Designing a minibinder against an SprT-like protein

Our target is an SprT-like domain-containing protein from Verrucomicrobiota. The site is an exposed strand edge, flanked by helices and by loops rich in charged residues.

Here is the target: MFVLEDQADGKADKDKAETRLRPIFDRLNERYFRGRLRGYKVMWGRRRKHRPREYFVFGTIQEEDRVIRINPLLDQPFVPLWFLQYVLYHEMLHSVVPDESVRGGRRRVHTEEFNRREREFRNYRRARRWEEENLSRFLR

And here is our 68-residue starting binder: QGLLIELSAGARIYLPTTDPERVREALRRIVRDVRREAPGASEAYFDRLVEDLEDFYEDFLEELRRQQ

The predicted pose of the binder on its target:
């Protein structure tokens, strides 16, 4: 009996990701990655009752496990589809653009190659402007 | 008035502060919270996340010193 409640909650979250995130991932994969990203699980992160106001994580990629997690606060009507696409595209780029270490022991956050490919996203400038104008809405 | 952090370990993060002490505390909290919310993630992922955040913080402090 108790397993049904866990299954229902976990199944509902998985079903939402398969309904919304998976089609977005597949279209981005086809358009920008030649369909080469295989074996990825794409899911919403855990929904939290108590959210920190000190930071907001848009998304993560766990390359070793082939998992992309997107913050569920991005699953809201005010968030444009093309912004959600941008967030997912950004994480997918990490699977194909290698890290660069700067000599002297410091790692750059993003390489020039990463930045160039990020700008190739069709709605890049639009998404960056929207982000700047709407960041506060995610920290409420 | 804030920092947008884009890590090579694949996290995109916004901090609504540039105060060094608050930045440090936020980064420590991020590691703890991500670990709690992705318990199946490999330790290699968490090691890279910590390293990237530490590298970011050191670069952030160096940039502040150059502005003096």
């Amino acid at each position: 009996m108790f397993v049904l409640e866990d299954q229902a909650d976990g199944k509902a979250d998985k079903d939402k990701a398969e309904t919304r995130l998976r089609p977005i991932f597949d279209r981005l994969n086809e358009r920008y990655f030649r369909g080469r990203l295989r074996g990825y699980k794409v899911m919403w992160g855990r929904r939290r009752k108590h959210r920190p106001r000190e930071y907001f994580v848009f998304g993560t990629i766990q390359e070793e496990d082939r998992v992309i997690r997107i913050n569920p606060l991005l699953d809201q009507p005010f968030v444009p589809l093309w912004f959600l696409q941008y967030v997912l595209y950004h994480e997918m780029l990490h699977s194909v653009v290698p890290d660069e270490s700067v000599r002297g022991g410091r790692r750059r956050v993003h390489t020039e190659e990463f930045n160039r490919r990020e700008r190739e996203f069709r709605n890049y400038r639009r998404a960056r402007r929207w982000e700047e104008e709407n960041l506060s809405r995610f920290l409420r | 008035q804030g920092l947008l952090i884009e890590l090579s370990a694949g996290a995109r993060i916004y901090l609504p502060t540039t105060d060094p002490e608050r930045v440090r505390e936020a980064l420590r909290r991020i590691v703890r919270d991500v670990r709690r919310e992705a318990p199946g993630a490999s330790e290699a992922y968490f090691d890279r996340l910590v390293e990237d955040l530490e590298d970011f913080y050191e670069d952030f402090l160096e940039e502040l010193r150059r502005q003096q």

The binder's second strand pairs with the target's edge, its first strand lies near a pair of target histidines, and its two helices reach the neighboring surface. Every structure and binding outcome here comes from computation rather than measurement. Each candidate makes substitutions in the binder, starting from the running best, and is judged against that design.

1. With E6->V/D59->Y, the binder is predicted to hold the target less tightly. On the first strand, E6 hydrogen-bonds to target H110, whereas valine rests against target H90 instead. Y59, on the second helix, finds no steady partner. The lost hydrogen bond may be the cost, though we cannot separate the two substitutions.

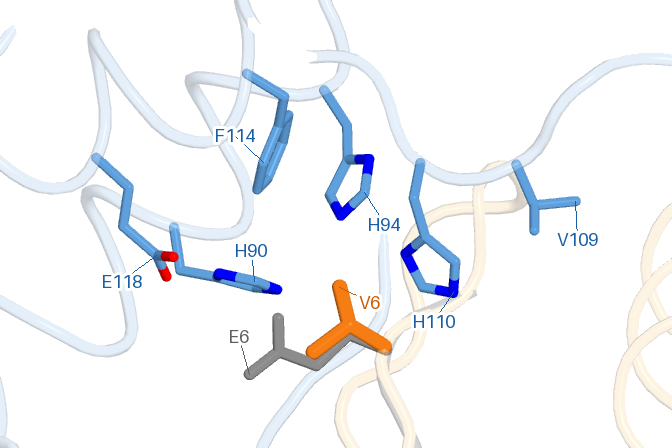
E6->V near target H90 and H110, with the old side chain gray, the new one orange and target residues blue. Dashes in these pictures mark polar contacts in a single prediction; a bond that most other predictions lack is treated as absent in the text.

2. In the R12->E/E58->D variant, modelled binding is far weaker than in the running best. R12 pairs its backbone with target F58 and G59, lies against Y86 and H90, and forms a salt bridge with E131. The variant cannot be placed reliably on the target. Since binder E58 has no steady contact to lose, the charge reversal is the likelier cause.

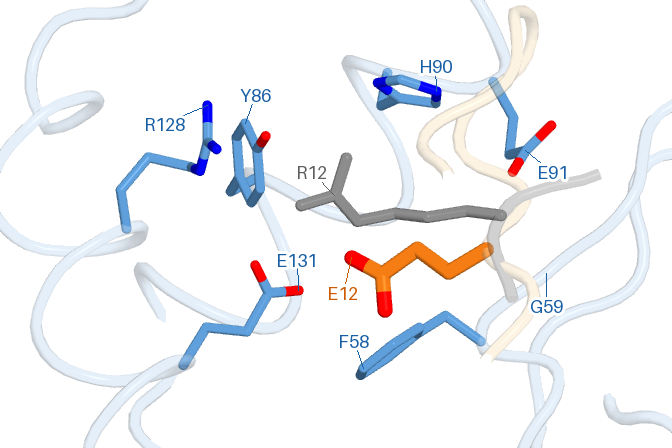
R12->E, laid onto the earlier design's pose, among target F58, Y86, H90 and E131.

3. For A41->N/D55->S, the prediction is a large loss of affinity. A41, in the loop between the binder's helices, sits against target Q62, and asparagine gives up that contact. S55 only grazes target R107. Perhaps the loop needs alanine to hold its shape, but the contacts hardly explain so large a drop.

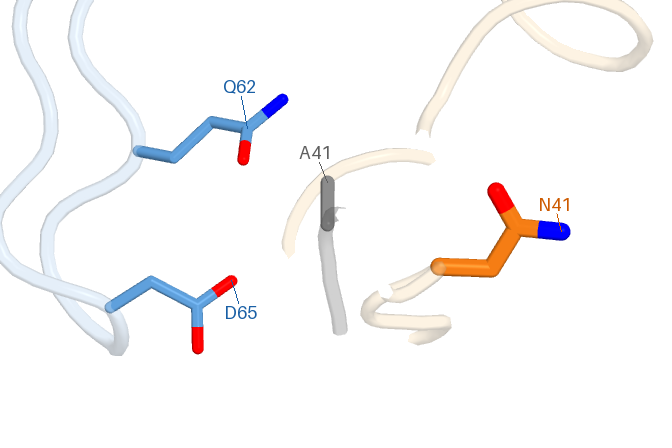
A41->N beside target Q62 and D65.

4. Computed affinity following G10->R/A41->G turns out much lower. On the second strand, R10 gains a salt bridge with target D99, while G41 only brushes target Q62 and D65. Arginine may crowd the strand pairing, or glycine may loosen the loop. We stay with the starting design.

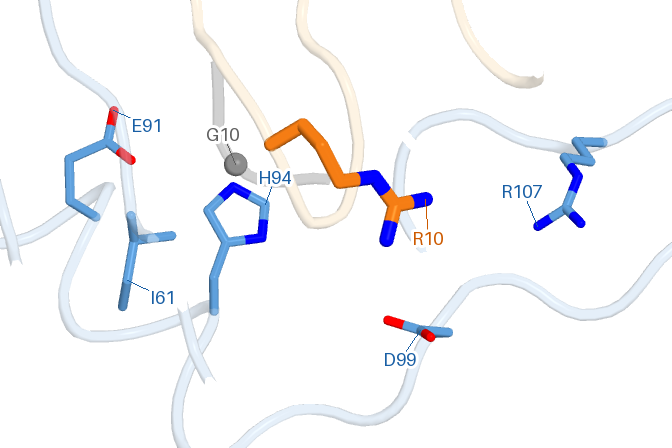
G10->R near target I61, H94 and D99.

5. Our calculations indicate that E6->D/E37->D favors complex formation. Both acids keep their charge and shorten by one carbon. D6 touches target H90 and H110, losing the hydrogen bond but also the closeness to negative target E118. On the first helix, D37 bridges to target R46, where E37 reaches target R48. Less repulsion or a better-placed charge could explain the gain. This becomes the running best.

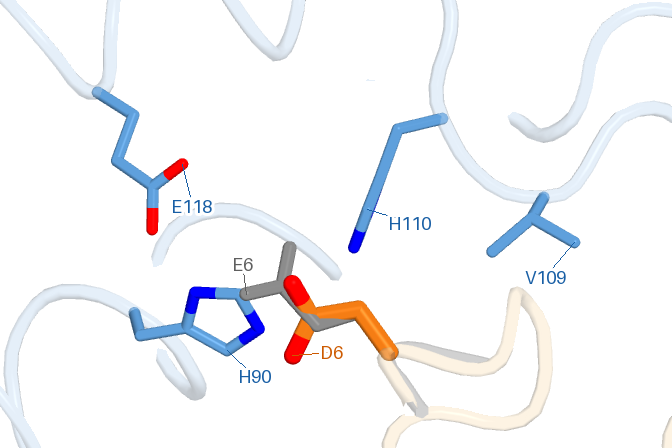
E6->D with target H90, H110 and E118.

6. For A9->F/R29->E, the predicted consequence is essentially no difference. Loop position 9 stays at the fringe despite its new ring. Position 29, on the first helix, loses its salt bridge with target E54 and lies against target Y55. Binder R22 takes over that bridge, which may compensate. We keep neither substitution.

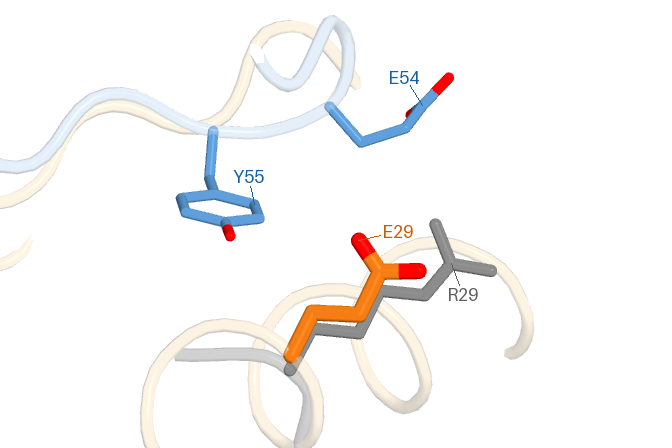
R29->E beside target E54 and Y55.

7. With R12->K/D37->A, the binder appears in the model to bind less tightly. Lysine preserves the strand pairing and the bridge to target E131, but no longer reaches target Y86. Alanine trades the salt bridge with target R46 for a backbone hydrogen bond to target R69. Either loss could matter.

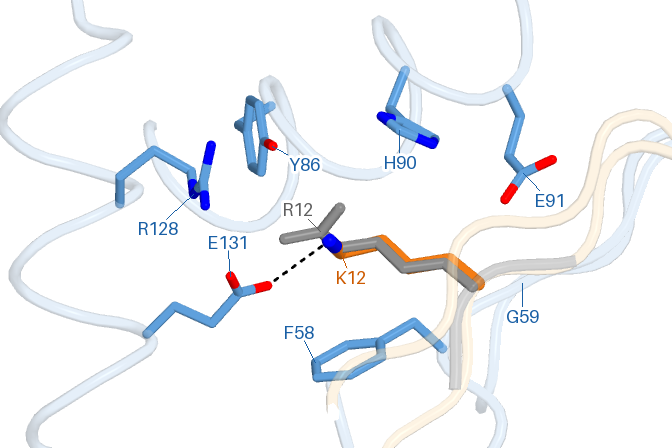
R12->K among target F58, Y86, H90 and E131.

8. In the P16->I/A38->F variant, binding is expected to be weaker than in the running best. Both loop positions gain contacts: I16 makes a backbone hydrogen bond with target E54, and F38 extends from target R69 to T60 and Q62. Binder R29, however, loses its bridge to E54. The bulkier side chains may shift the fit.

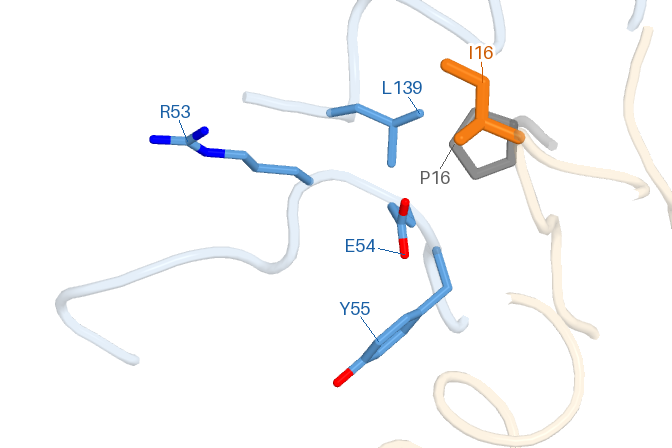
P16->I near target E54 and L139.

9. For P16->A/R36->D, the prediction is a gain of affinity. Unlike proline, alanine has a backbone NH, and A16 hydrogen-bonds to the backbone of target E54, though it lets go of target L139. On the first helix, R36 puts a positive charge near target R48; aspartate makes a salt bridge there and adds a backbone hydrogen bond to target R46. Both plausibly help, and both go forward into the new running best.

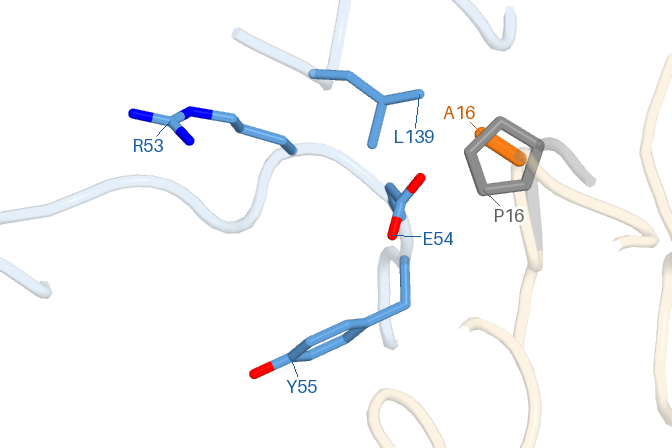
P16->A with target E54, Y55 and L139.

10. Predicted affinity following L4->I/D6->N turns out about the same. On the first strand, I4 keeps target L135 and exchanges target E131 for F58. N6 meets the same histidines as D6, suggesting that a negative charge is dispensable here. The running best stands.

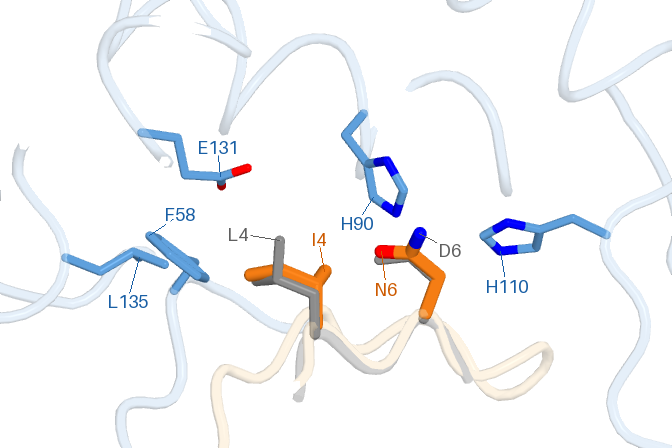
L4->I/D6->N near target F58, H90, H110 and L135.

11. Our calculations indicate that L3->A/I13->L is roughly neutral toward complex formation. Position 3 has no lasting contact in either form, and leucine at 13 covers target V57 as isoleucine does. Binder D6 gains hydrogen bonds to the target histidines while binder D37 loses some packing, so these shifts may cancel.

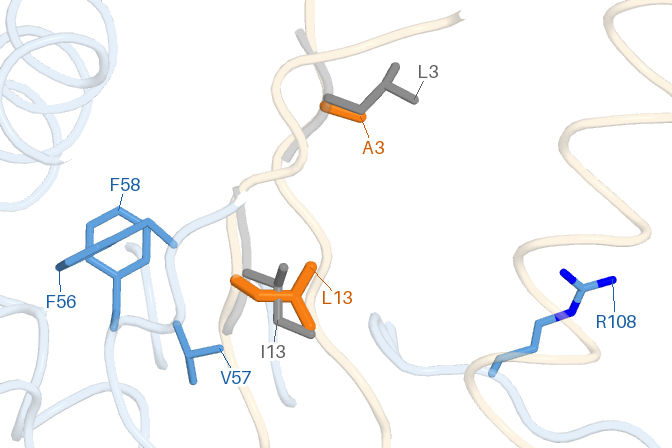
L3->A/I13->L with target F56, V57 and F58.

12. For A16->Y/D59->W, the modelled consequence is little difference. Tyrosine keeps the backbone bond with target E54 and spreads across target Y55, F56, L135 and L139. W59 leans on target R107, where aspartate only skims R106. Binder L4 and Y14 each lose a contact, perhaps offsetting the added surface.

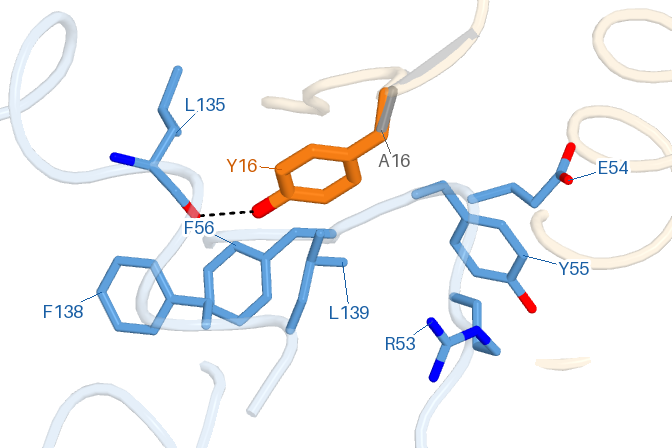
A16->Y among target E54, Y55, F56, L135 and L139.

13. With R22->Q/D37->F, the binder is predicted to bind less tightly. Q22 abandons the salt bridge with target E54. F37 reaches widely over target G59, T60 and R69, but cannot keep the bridge that D37 now makes with target R48. Charge pairing along the first helix seems worth more than this extra packing.

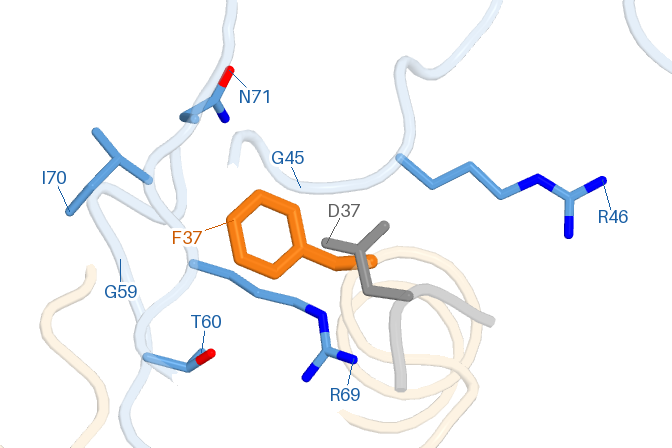
D37->F near target G45, R46, T60 and R69.

14. In the D6->R/D37->Y variant, computed binding is far weaker than in the running best. R6 keeps the histidine contacts and bridges to target E118, but approaches positive target R128. Y37 hydrogen-bonds to the target backbone from R69 to N71 while forfeiting the bridge to target R48. New repulsion and lost attraction may add up.

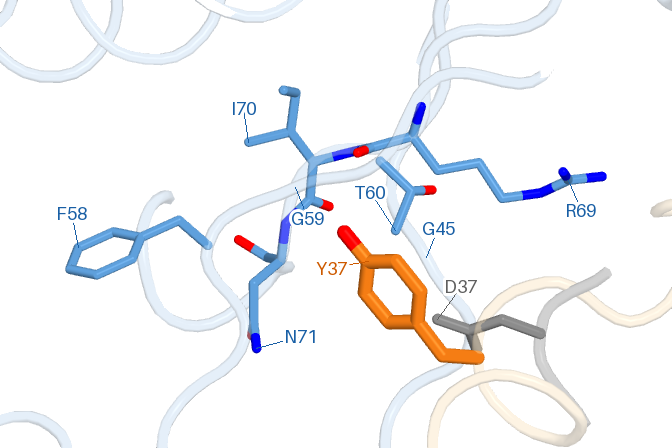
D37->Y beside target T60, R69, I70 and N71.

15. For L4->T/R12->K, the prediction is no real change in affinity. Threonine largely withdraws from target E131 and L135. Lysine again loses target Y86 while keeping the strand pairing and salt bridge. Its tolerance here points to D37->A as the likelier problem in candidate 7, although the surrounding design differs.

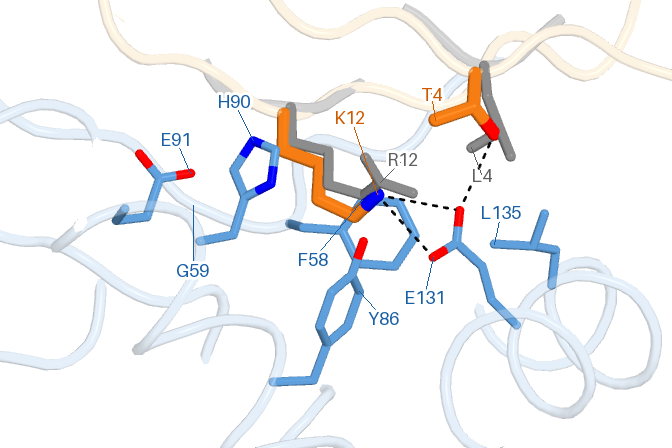
L4->T/R12->K with target F58, Y86, E131 and L135.

16. Modelled affinity following I13->F/Y45->E turns out lower. F13 still meets target V57, though neighboring binder R12 loses its packing against target F58. On the second helix, Y45 hydrogen-bonds to target Q62. Glutamate finds nearby backbone partners instead, but brings negative charge close to target E64 and D65, a plausible penalty.

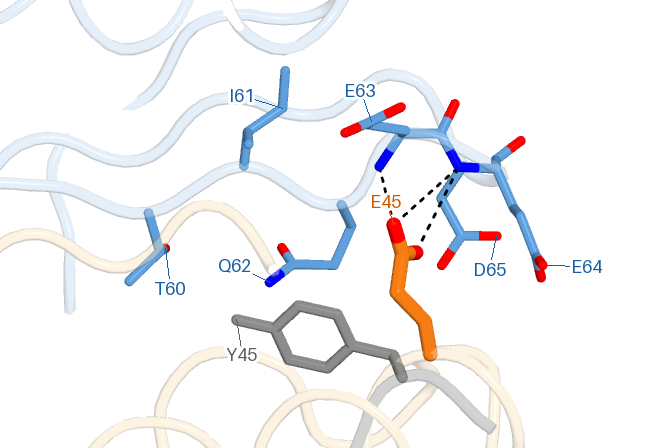
Y45->E near target Q62, E64 and D65.

17. Our calculations indicate that I5->V/R48->H leaves complex formation about where it is. Neither binder I5 nor binder R48 holds a steady contact in the running best. Valine adds none and histidine merely skims target D99, which fits a peripheral role for both positions.

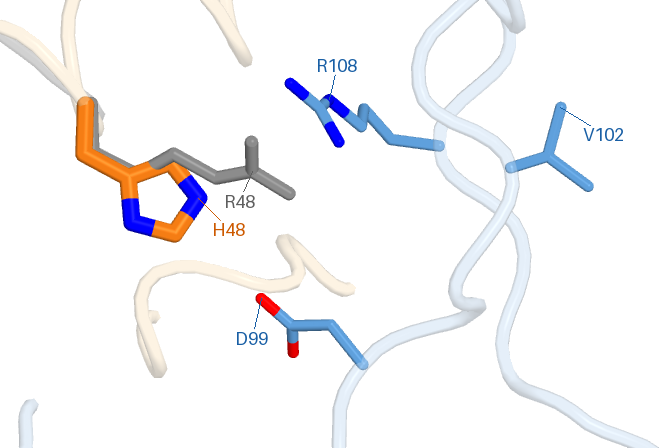
Binder R48->H with target D99, V102 and R108.

18. For I13->V/A16->V, the predicted consequence is a loss of binding. V13 retains target V57, and V16 retains target E54 while adding L139, so local contacts offer little explanation. Elsewhere, binder D6, A26 and D36 lose contacts with target H90, Y55 and R46 respectively, suggesting that the binder sits differently.

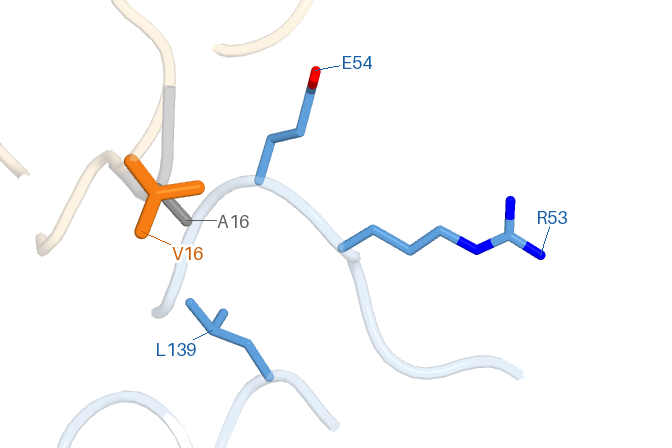
A16->V beside target R53, E54 and L139.

19. With D33->N/F56->L, the binder is expected to bind less tightly. On the first helix, N33 keeps the hydrogen bonds to target R48 and Y55, but loses the salt bridge to the former and the packing against the latter. That implicates the missing charge, although binder position 56, which has no steady target contact, could act through the fold.

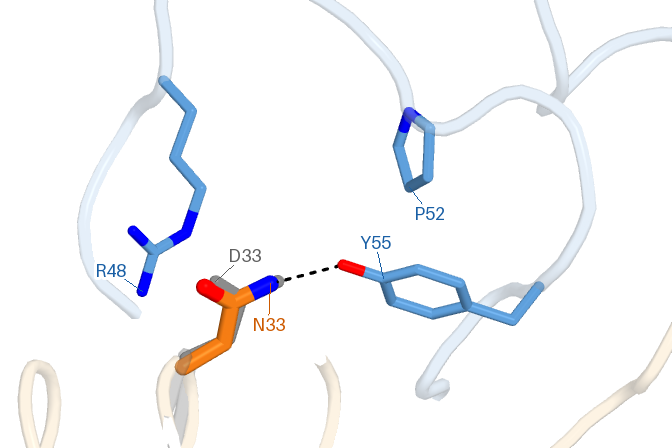
D33->N near target R48, P52 and Y55.

So the overall best is candidate 9, carrying E6->D/P16->A/R36->D/E37->D. It is predicted to bind far better than the starting design, and its interface is modelled with confidence.

Here is its sequence: QGLLIDLSAGARIYLATTDPERVREALRRIVRDVRDDAPGASEAYFDRLVEDLEDFYEDFLEELRRQQ

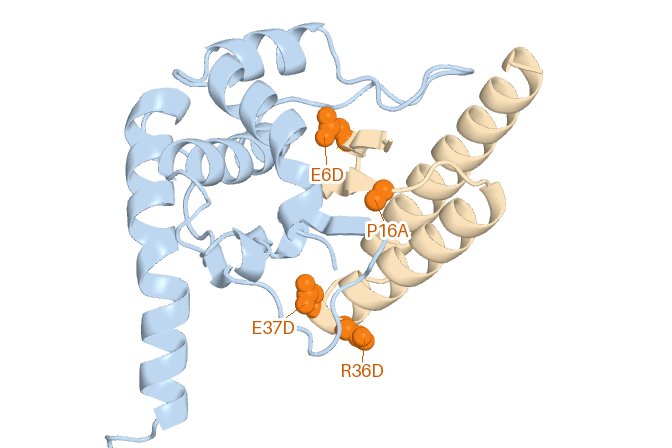
The final complex, with the target pale blue, the binder pale orange and the side chains of E6->D/P16->A/R36->D/E37->D as orange spheres.

What, then, does this target want? Substitutions come in pairs here, so each position's role is an inference. The predictions favor a binder whose G10, R12, Y14 and A16 pair their backbones with the target edge from I61 to E54. They favor a positive side chain at binder position 12, facing target E131, and isoleucine or leucine at 13, over target V57. Position 6 suits a short polar residue, aspartate or asparagine, beside the target histidines. Position 16 suits alanine and tolerates tyrosine.

Along the first helix, the predictions favor aspartates at 33, 36 and 37 around target R46 and R48, with a binder arginine within reach of target E54. On the second, they favor keeping Y45 against target Q62.

They argue against acids at binder positions 12 or 45, valine or arginine at 6, and valine or isoleucine at 16. They also argue against disturbing G10 or A41, and against removing the charge at 33 or 37, even when an aromatic ring at 37 covers more of the target.